User: This site mixes exposed nonpolar side chains with charges of both signs, so a binder has to cover greasy patches without leaving buried charges unpaired. The target is the ClpS core domain-containing protein of a flowering plant, and the binder is a nanobody, numbered sequentially rather than by an antibody scheme.

Target: MKDKRGTGSGDSYRVLLIDDTRHSEKLVAKVLPQVVPSVTPDDARKLFHESREHGMAIVIVTVKEHAEFYAQMMVRGGLRSTIEPDSSTL

Starting nanobody: QVQLQESGGGLVQAGGSLRLSCAGSGRISSFGNVAWFRQAPGKEREFVSSIFMYNDIIVYRDSVKGRFTIARDNAANAVYLQMNSLKPEDTAVYYCAARESRRIPQYWGQGTQVTVSS

Computed backbone of the complex, before any changes:
């Protein structure tokens, strides 16, 4: 079940865009690509609409330190963000 | 396999209250997110509220903020939606949904009817 080598699915975290009334398509399309270079403005617009429809959207999945950095930069850019583990360990 | 079941719906007068429950056959706390959606006749299903199990972040649709409260009870293996100050526009079938690793909810309950009469 668990691997002590410090690798595996438990090392991956989702960076989330959490729906918020302060968000707009324009703001998200500006900020997300600045924070996460692999996200295009078109991707960001889709993620905004997904977050509006479902309360959240997954922006990227990465290692914890990078996920924390991305979430912090999203917050500084005016977006509501958090991280969560990508998989269950149960 | 997780199965979700909603309960607590019914007919209520405007201004009244109802509490919806979402129970699962598996551990609800193991999901990343549990959410409530609703669908009125002739309209698309819309998001109502959700709770993130990792850090207890809660999201509400603007139109229900301040009137609805989502909460979880791990001992009861349930998520609740307390609905106060109900309005006729809250009339809908309410669905509990759970998401693990995918962008959209993977598991849905069958729904519970909420009818608010004026």

How do they meet?

Model: All structures and outcomes here come from computation, not from measurement. The binder's CDR2 lies against the target's strands, with Phe52 on Leu16, Ile18 and Met56. CDR3 reaches the target's Arg14, Glu84 and a helix bearing Glu50 and His54, while framework Phe37 and Phe47 also touch His54.

User: If E100D/I104Y/P105Y were made in CDR3, would binding suffer?

Model: No, predicted binding improves greatly. Ile104 touches only the target's His54, whereas Tyr104 also covers Met56 and Glu50 and hydrogen-bonds to the latter. Tyr105 turns proline's glancing contact into packing and a hydrogen bond to the His54 backbone. Position 100 trades a backbone bond to the target's Arg14 for a bond to Thr89, and the binder's Phe37 leaves His54. Tyrosine's ring and hydroxyl plausibly suit this partly polar surface, though no mutation is isolated. This becomes the working design.

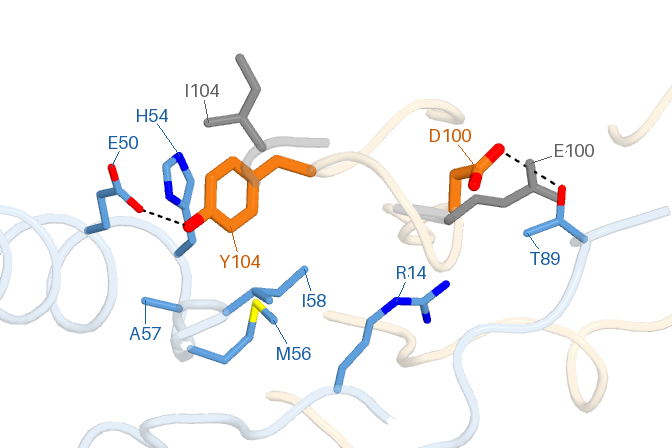
I104Y and E100D near the target's Glu50, His54 and Thr89, with old side chains gray, new ones orange and target residues blue. Only one of the repeated predictions is pictured each time, with dashes for its possible hydrogen bonds; the text counts only contacts that most of the models share.

User: Relative to the working design, is Y54W/D100N/S101M/R102K a tighter or a looser binder?

Model: Much looser, by prediction. Trp54 in CDR2 loses tyrosine's contact with the target's Pro85, and Asn100 gives up the bond to Thr89. Met101 gains a backbone bond to Arg14 and packing on Glu84 and Leu90, apparently too little to compensate.

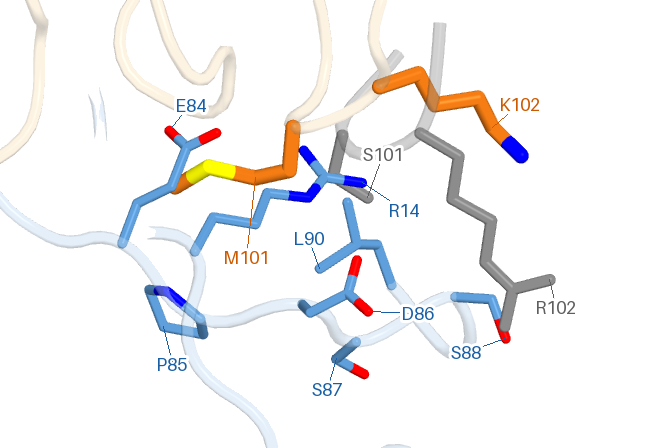
S101M and R102K near the target's Arg14, Glu84 and Leu90.

User: Would F52V/I58W/R99T/Y104F leave it binding any differently?

Model: Yes, far more weakly in the model. The smaller Val52 loses the target's Ile18 and Met56, Thr99 cannot replace arginine's salt bridge with Glu84, and Phe104, lacking the hydroxyl, has no stable contact. Trp58 keeps the backbone bond to Arg80, so the other losses look more telling.

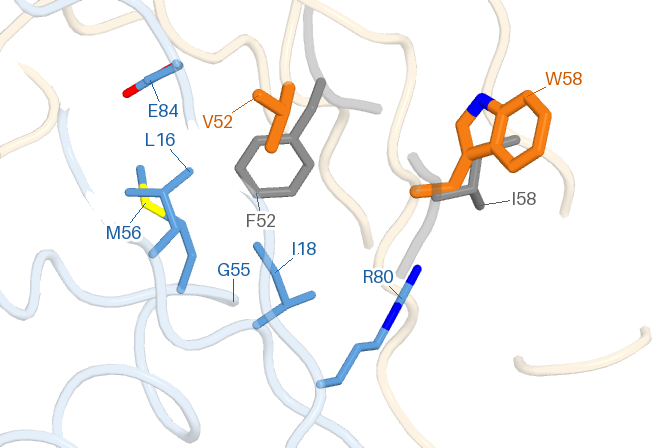
F52V and I58W near the target's Leu16, Ile18, Met56 and Arg80.

User: Does F52Y/Y54F in CDR2 cost us anything?

Model: Yes, a large predicted loss, with no reliable placement of the binder. Position 52 gains a hydroxyl where it faces the target's nonpolar Leu16, Ile18 and Met56, and position 54 loses one beside Glu84 and Pro85. Either could be responsible.

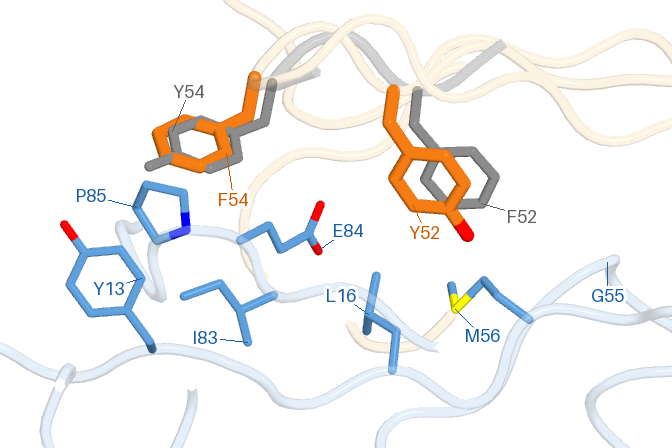
F52Y and Y54F near the target's Leu16, Met56, Glu84 and Pro85.

User: Is D100F/Y104D/Y105F expected to keep, gain or lose binding?

Model: It is likely to lose a great deal. The geometry is uncertain, but the mutations remove groups that hydrogen-bond to the target's Thr89, Glu50 and His54. Asp104 could also be repelled by Glu50.

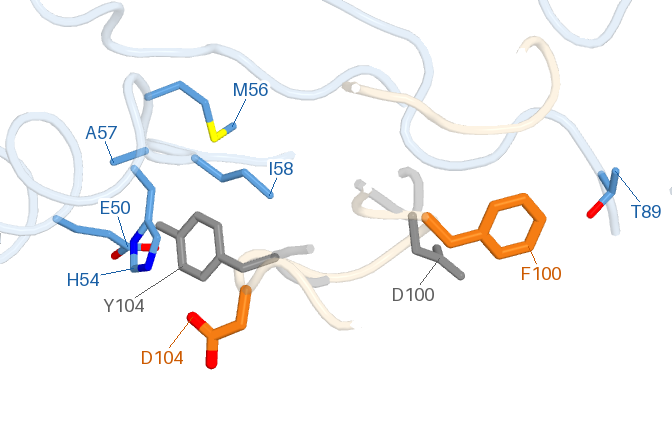
Y104D and D100F near the target's Glu50, His54 and Thr89.

User: With F52L/Y105K, would binding suffer?

Model: Yes, the prediction falls sharply. Leu52 keeps the target's Leu16 and Met56 but misses Ile18, and Lys105 finds no lasting hold on His54. The binder's Tyr104 also loses its bond to Glu50, suggesting that these contacts depend on their neighbours.

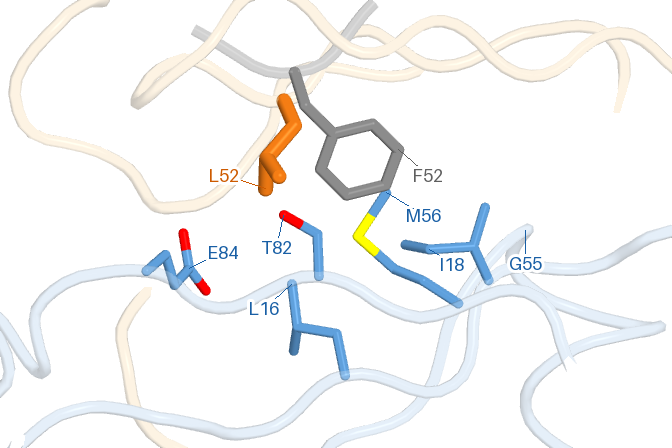
F52L near the target's Leu16, Ile18 and Met56.

User: Is I58L/Y105F tighter or looser than the working design?

Model: Predicted to be far looser, with no settled binding mode. The binder's Ile58 bonds to the target's Arg80 through its backbone, which leucine could also do. Phe105 lacks the hydroxyl that can bond to the His54 backbone, making it the likelier cause.

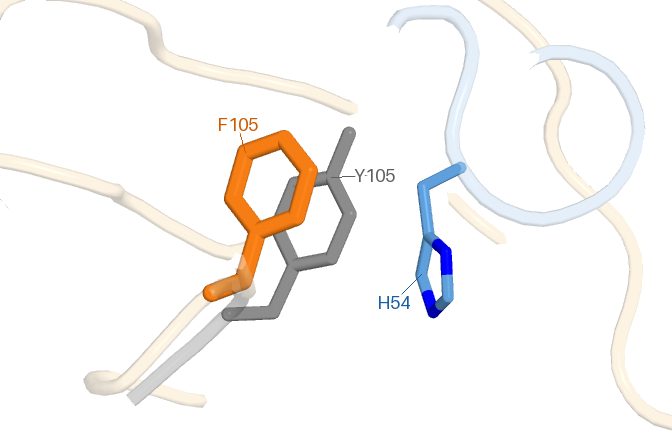
Y105F beside the target's His54.

User: Would R99I/R102K in CDR3 change binding?

Model: Yes, computed binding is much weaker, and the complex is poorly defined. Ile99 cannot form arginine's salt bridge with the target's Glu84. Both original arginines sit near the target's Arg14, yet removing one of these like charges brings no evident benefit.

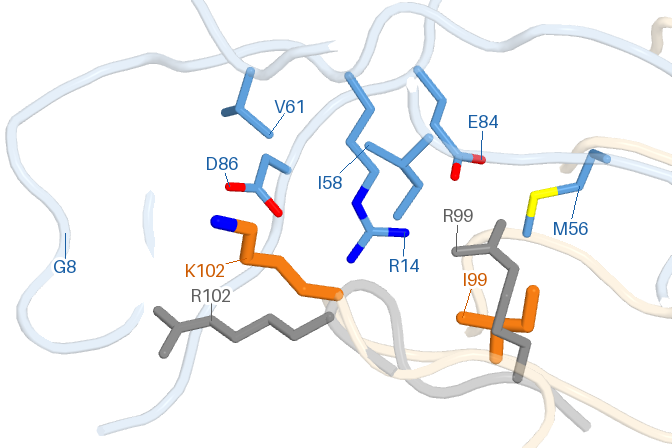
R102K and R99I near the target's Arg14, Glu84 and Asp86.

User: Is there a cost to F52H/I57F/D100E/S101W?

Model: Yes, a heavy one in the prediction. The more polar His52 only brushes the patch that phenylalanine covers, and Glu100 loses the bond to the target's Thr89. Phe57 adds packing on Ile18 and Arg80, and Trp101 on Ser87 and Ser88, but that extra surface does not appear to make up the difference.

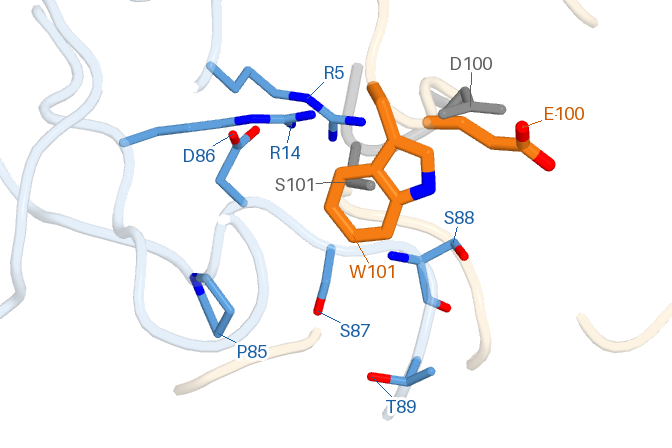
S101W and D100E near the target's Arg14, Ser87, Ser88 and Thr89.

User: Should Y54K/V59E/S101H keep, gain or lose binding?

Model: A large loss is expected, and the model cannot place the binder with confidence. Lys54 removes the ring lying on the target's Ile83, Glu84 and Pro85, while Glu59 could bring an acid close to Asp19. The part played by His101 is unclear.

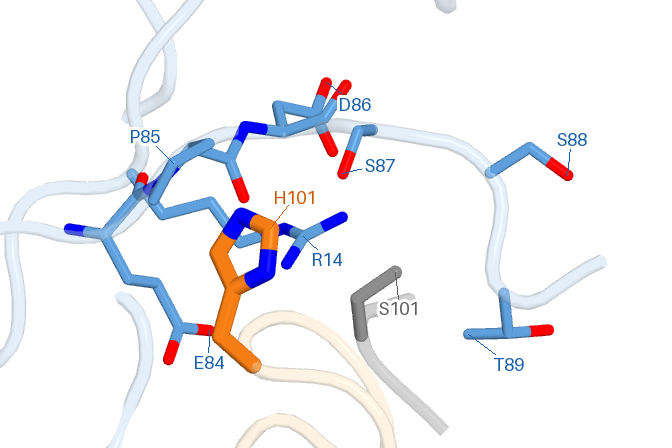
S101H, laid onto the working design's pose, near the target's Arg14 and Asp86.

User: If S30D/S101G were made, would binding suffer?

Model: No, predicted binding clearly improves. Asp30 in CDR1 just reaches the target's Leu90, and Gly101, like serine, only skims Arg14, so their own contacts explain little. The neighbouring Arg102 now packs on Arg14, perhaps because glycine lets CDR3 settle differently. Both mutations join the working design.

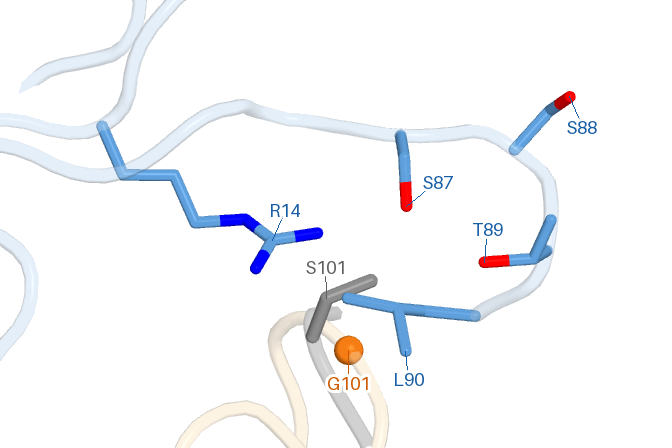
S101G near the target's Arg14, Thr89 and Leu90.

User: Is G32N/N55G/I57W/D100E tighter or looser than this new working design?

Model: Far looser in the calculation, with no dependable arrangement. Gly55 removes the side chain that hydrogen-bonds to the target's Thr82, and Trp57 may crowd the same spot. Asn32 and Glu100, replacing residues near the target's Glu84 and Leu90, could also contribute.

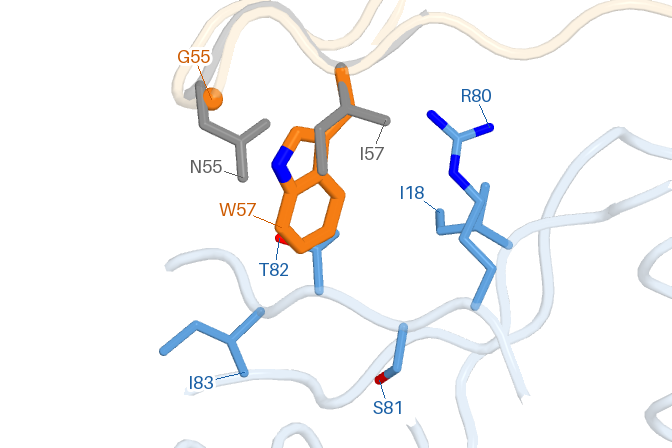
I57W and N55G, laid onto the working design's pose, near the target's Arg80 and Thr82.

User: Would Y54G/N55A/I57F/R99H bind any differently?

Model: Yes, it is predicted to bind much more weakly, in no well-defined position. Gly54 has no ring to lay on the target's Glu84 and Pro85, Ala55 has no polar group for Thr82, and His99 is a short, mostly neutral substitute in the Glu84 salt bridge. These losses obscure any effect of Phe57.

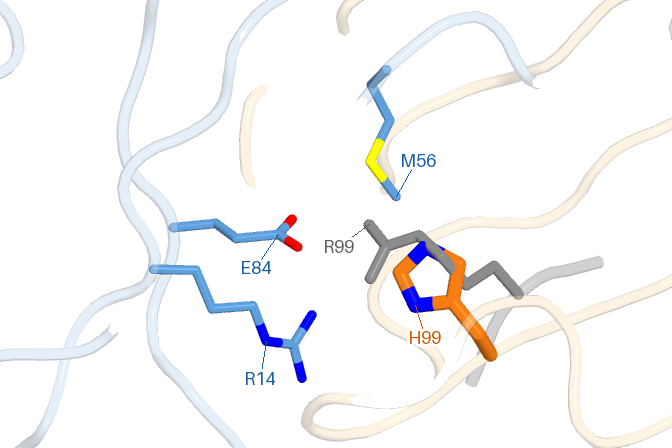
R99H near the target's Arg14, Met56 and Glu84.

User: Does N55S/R102N cost us binding?

Model: Yes, the modelled loss is large. In the working design, Arg102 lies across the target's Arg14, Ile58 and Val61 and forms a salt bridge with Asp86. Asn102 has neither that reach nor that charge, and keeps only faint contact. Ser55, shorter than asparagine, loses the hydrogen bond to Thr82.

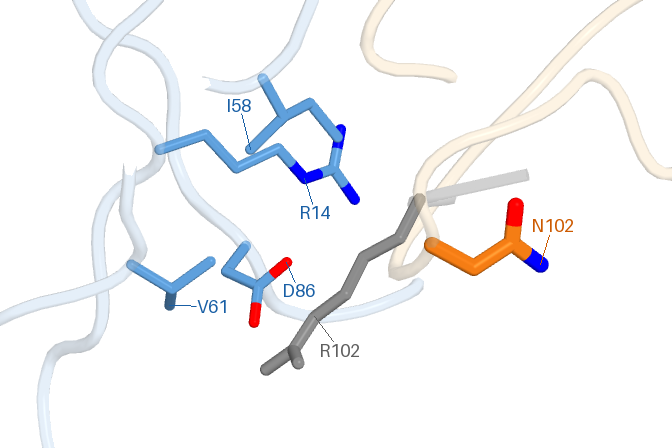
R102N near the target's Arg14, Ile58, Val61 and Asp86.

User: Is D30Y/I57S/V59K/Y104T likely to keep, gain or lose binding?

Model: The prediction is a steep loss, without a trustworthy structure. Thr104 is probably too small to span the target's Glu50, His54 and Met56. Ser57 offers less nonpolar surface to Thr82, and Lys59 replaces a compact contact with Asp19. Position 30 has too little contact to interpret.

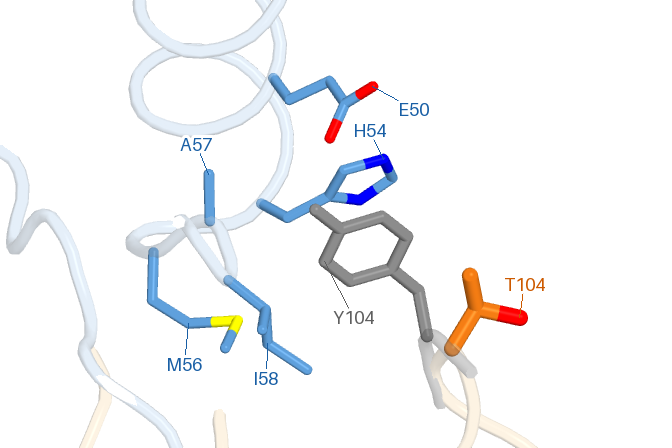
Y104T, laid onto the working design's pose, near the target's Glu50, His54 and Met56.

User: Would binding suffer with N55D/I57V in CDR2?

Model: No, it is predicted to hold steady. Asp55, similar in shape to asparagine, keeps the hydrogen bond to the target's Thr82, and Val57 still packs there. The binder's Tyr54 adds contact with Tyr13, but with no clear gain the working design stays as it is.

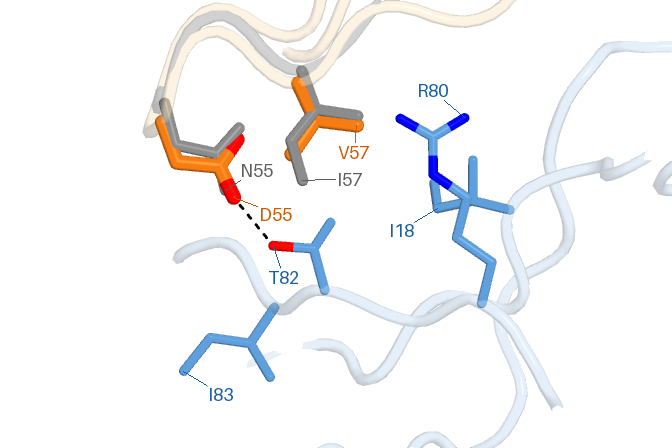
I57V and N55D near the target's Arg80 and Thr82.

User: Is R102H/Y105E tighter or looser?

Model: Much looser, as modelled. His102 loses the salt bridge with the target's Asp86 and the packing on Arg14, Ile58 and Val61. Glu105 hydrogen-bonds to His54 but gives up the ring's packing, so a polar link alone may not be enough.

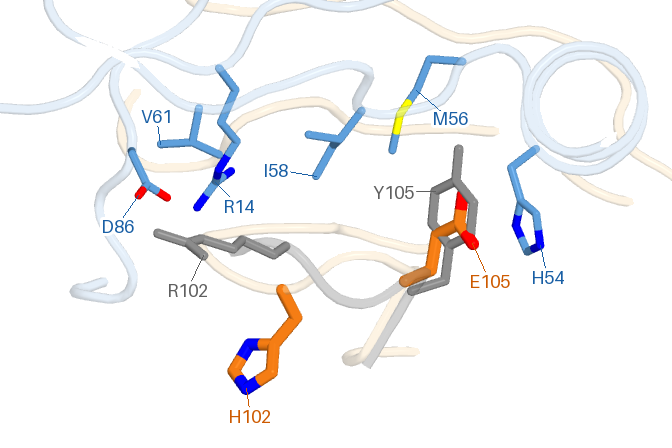
R102H and Y105E near the target's Arg14, His54 and Asp86.

User: Would G32S/I57L/R99L/R102N make any difference?

Model: Yes, expected binding is far weaker, and no convincing complex emerges. Replacing both arginines removes the partners of the target's Glu84 and Asp86. That probably dominates, leaving Ser32 and Leu57 impossible to judge.

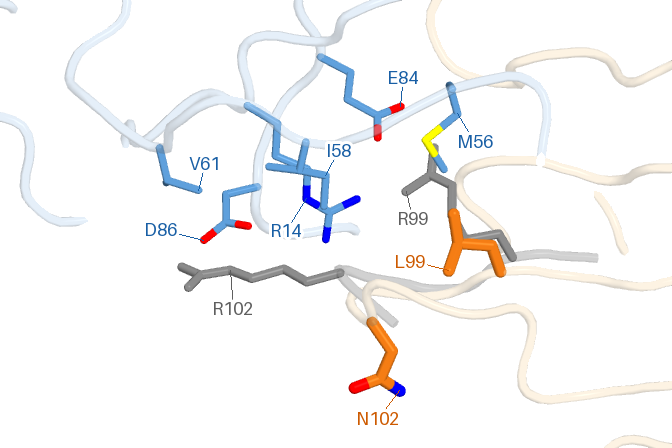
R102N and R99L near the target's Arg14, Glu84 and Asp86.

User: Does G32S/N55D/I57V/I58L cost us anything?

Model: No, it makes a clear predicted gain. Gly32 in CDR1 only grazes the target's Glu84, whereas Ser32 hydrogen-bonds to Arg14. Asp55 and Val57 hold Thr82, Leu58 keeps the backbone bond to Arg80, and Tyr54 again reaches Tyr13. Since N55D/I57V alone is neutral, the gain probably involves Ser32 or Leu58, with serine's new bond the more visible explanation. All four are carried forward.

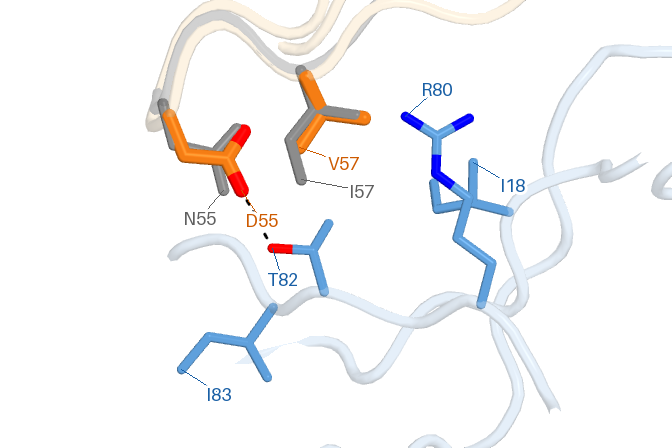
I57V and N55D beside the target's Ile18, Arg80 and Thr82.

User: Which design is best overall, and what does this target want?

Model: The best carries S30D/G32S/N55D/I57V/I58L/E100D/S101G/I104Y/P105Y. It is predicted to bind far better than the start, with a confidently modelled interface.

Final nanobody: QVQLQESGGGLVQAGGSLRLSCAGSGRISDFSNVAWFRQAPGKEREFVSSIFMYDDVLVYRDSVKGRFTIARDNAANAVYLQMNSLKPEDTAVYYCAARDGRRYYQYWGQGTQVTVSS

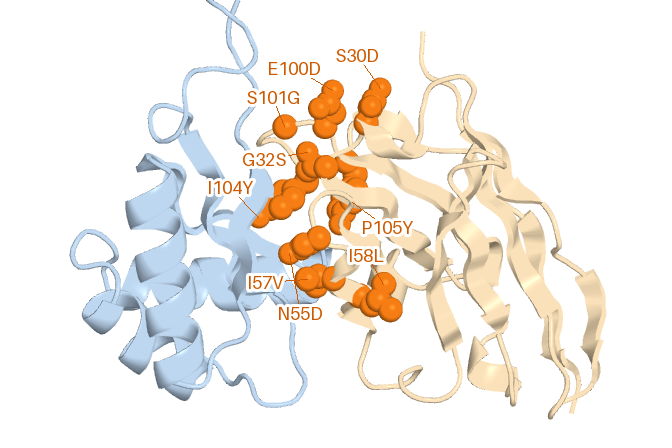
The whole final complex, with the target pale blue, the binder pale orange and side chains that differ from the start as orange spheres.

The predictions favor a nonpolar ring, the binder's Phe52, on the target's Leu16, Ile18 and Met56. They favor tyrosines where the surface is partly polar: Tyr54 on the target's Tyr13, Glu84 and Pro85, and Tyr104 and Tyr105 packing and hydrogen-bonding around its Glu50 and His54. The binder's Arg99 and Arg102 supply the reach and charge to pair with the target's Glu84 and Asp86, despite the nearby Arg14.

Around these, compact side chains fare best: asparagine or aspartate at binder position 55 and isoleucine or valine at 57 for the target's Thr82, serine at 32 for its Arg14, and aspartate at 100 beside glycine at 101. Position 58 holds the target's Arg80 through its backbone.

The predictions argue against shrinking Phe52 or making it polar, stripping the rings or hydroxyls from the tyrosines, replacing either arginine, and adding bulk at 57 or 101. Because the mutations come in groups, these preferences are inferences from combinations rather than effects established one residue at a time.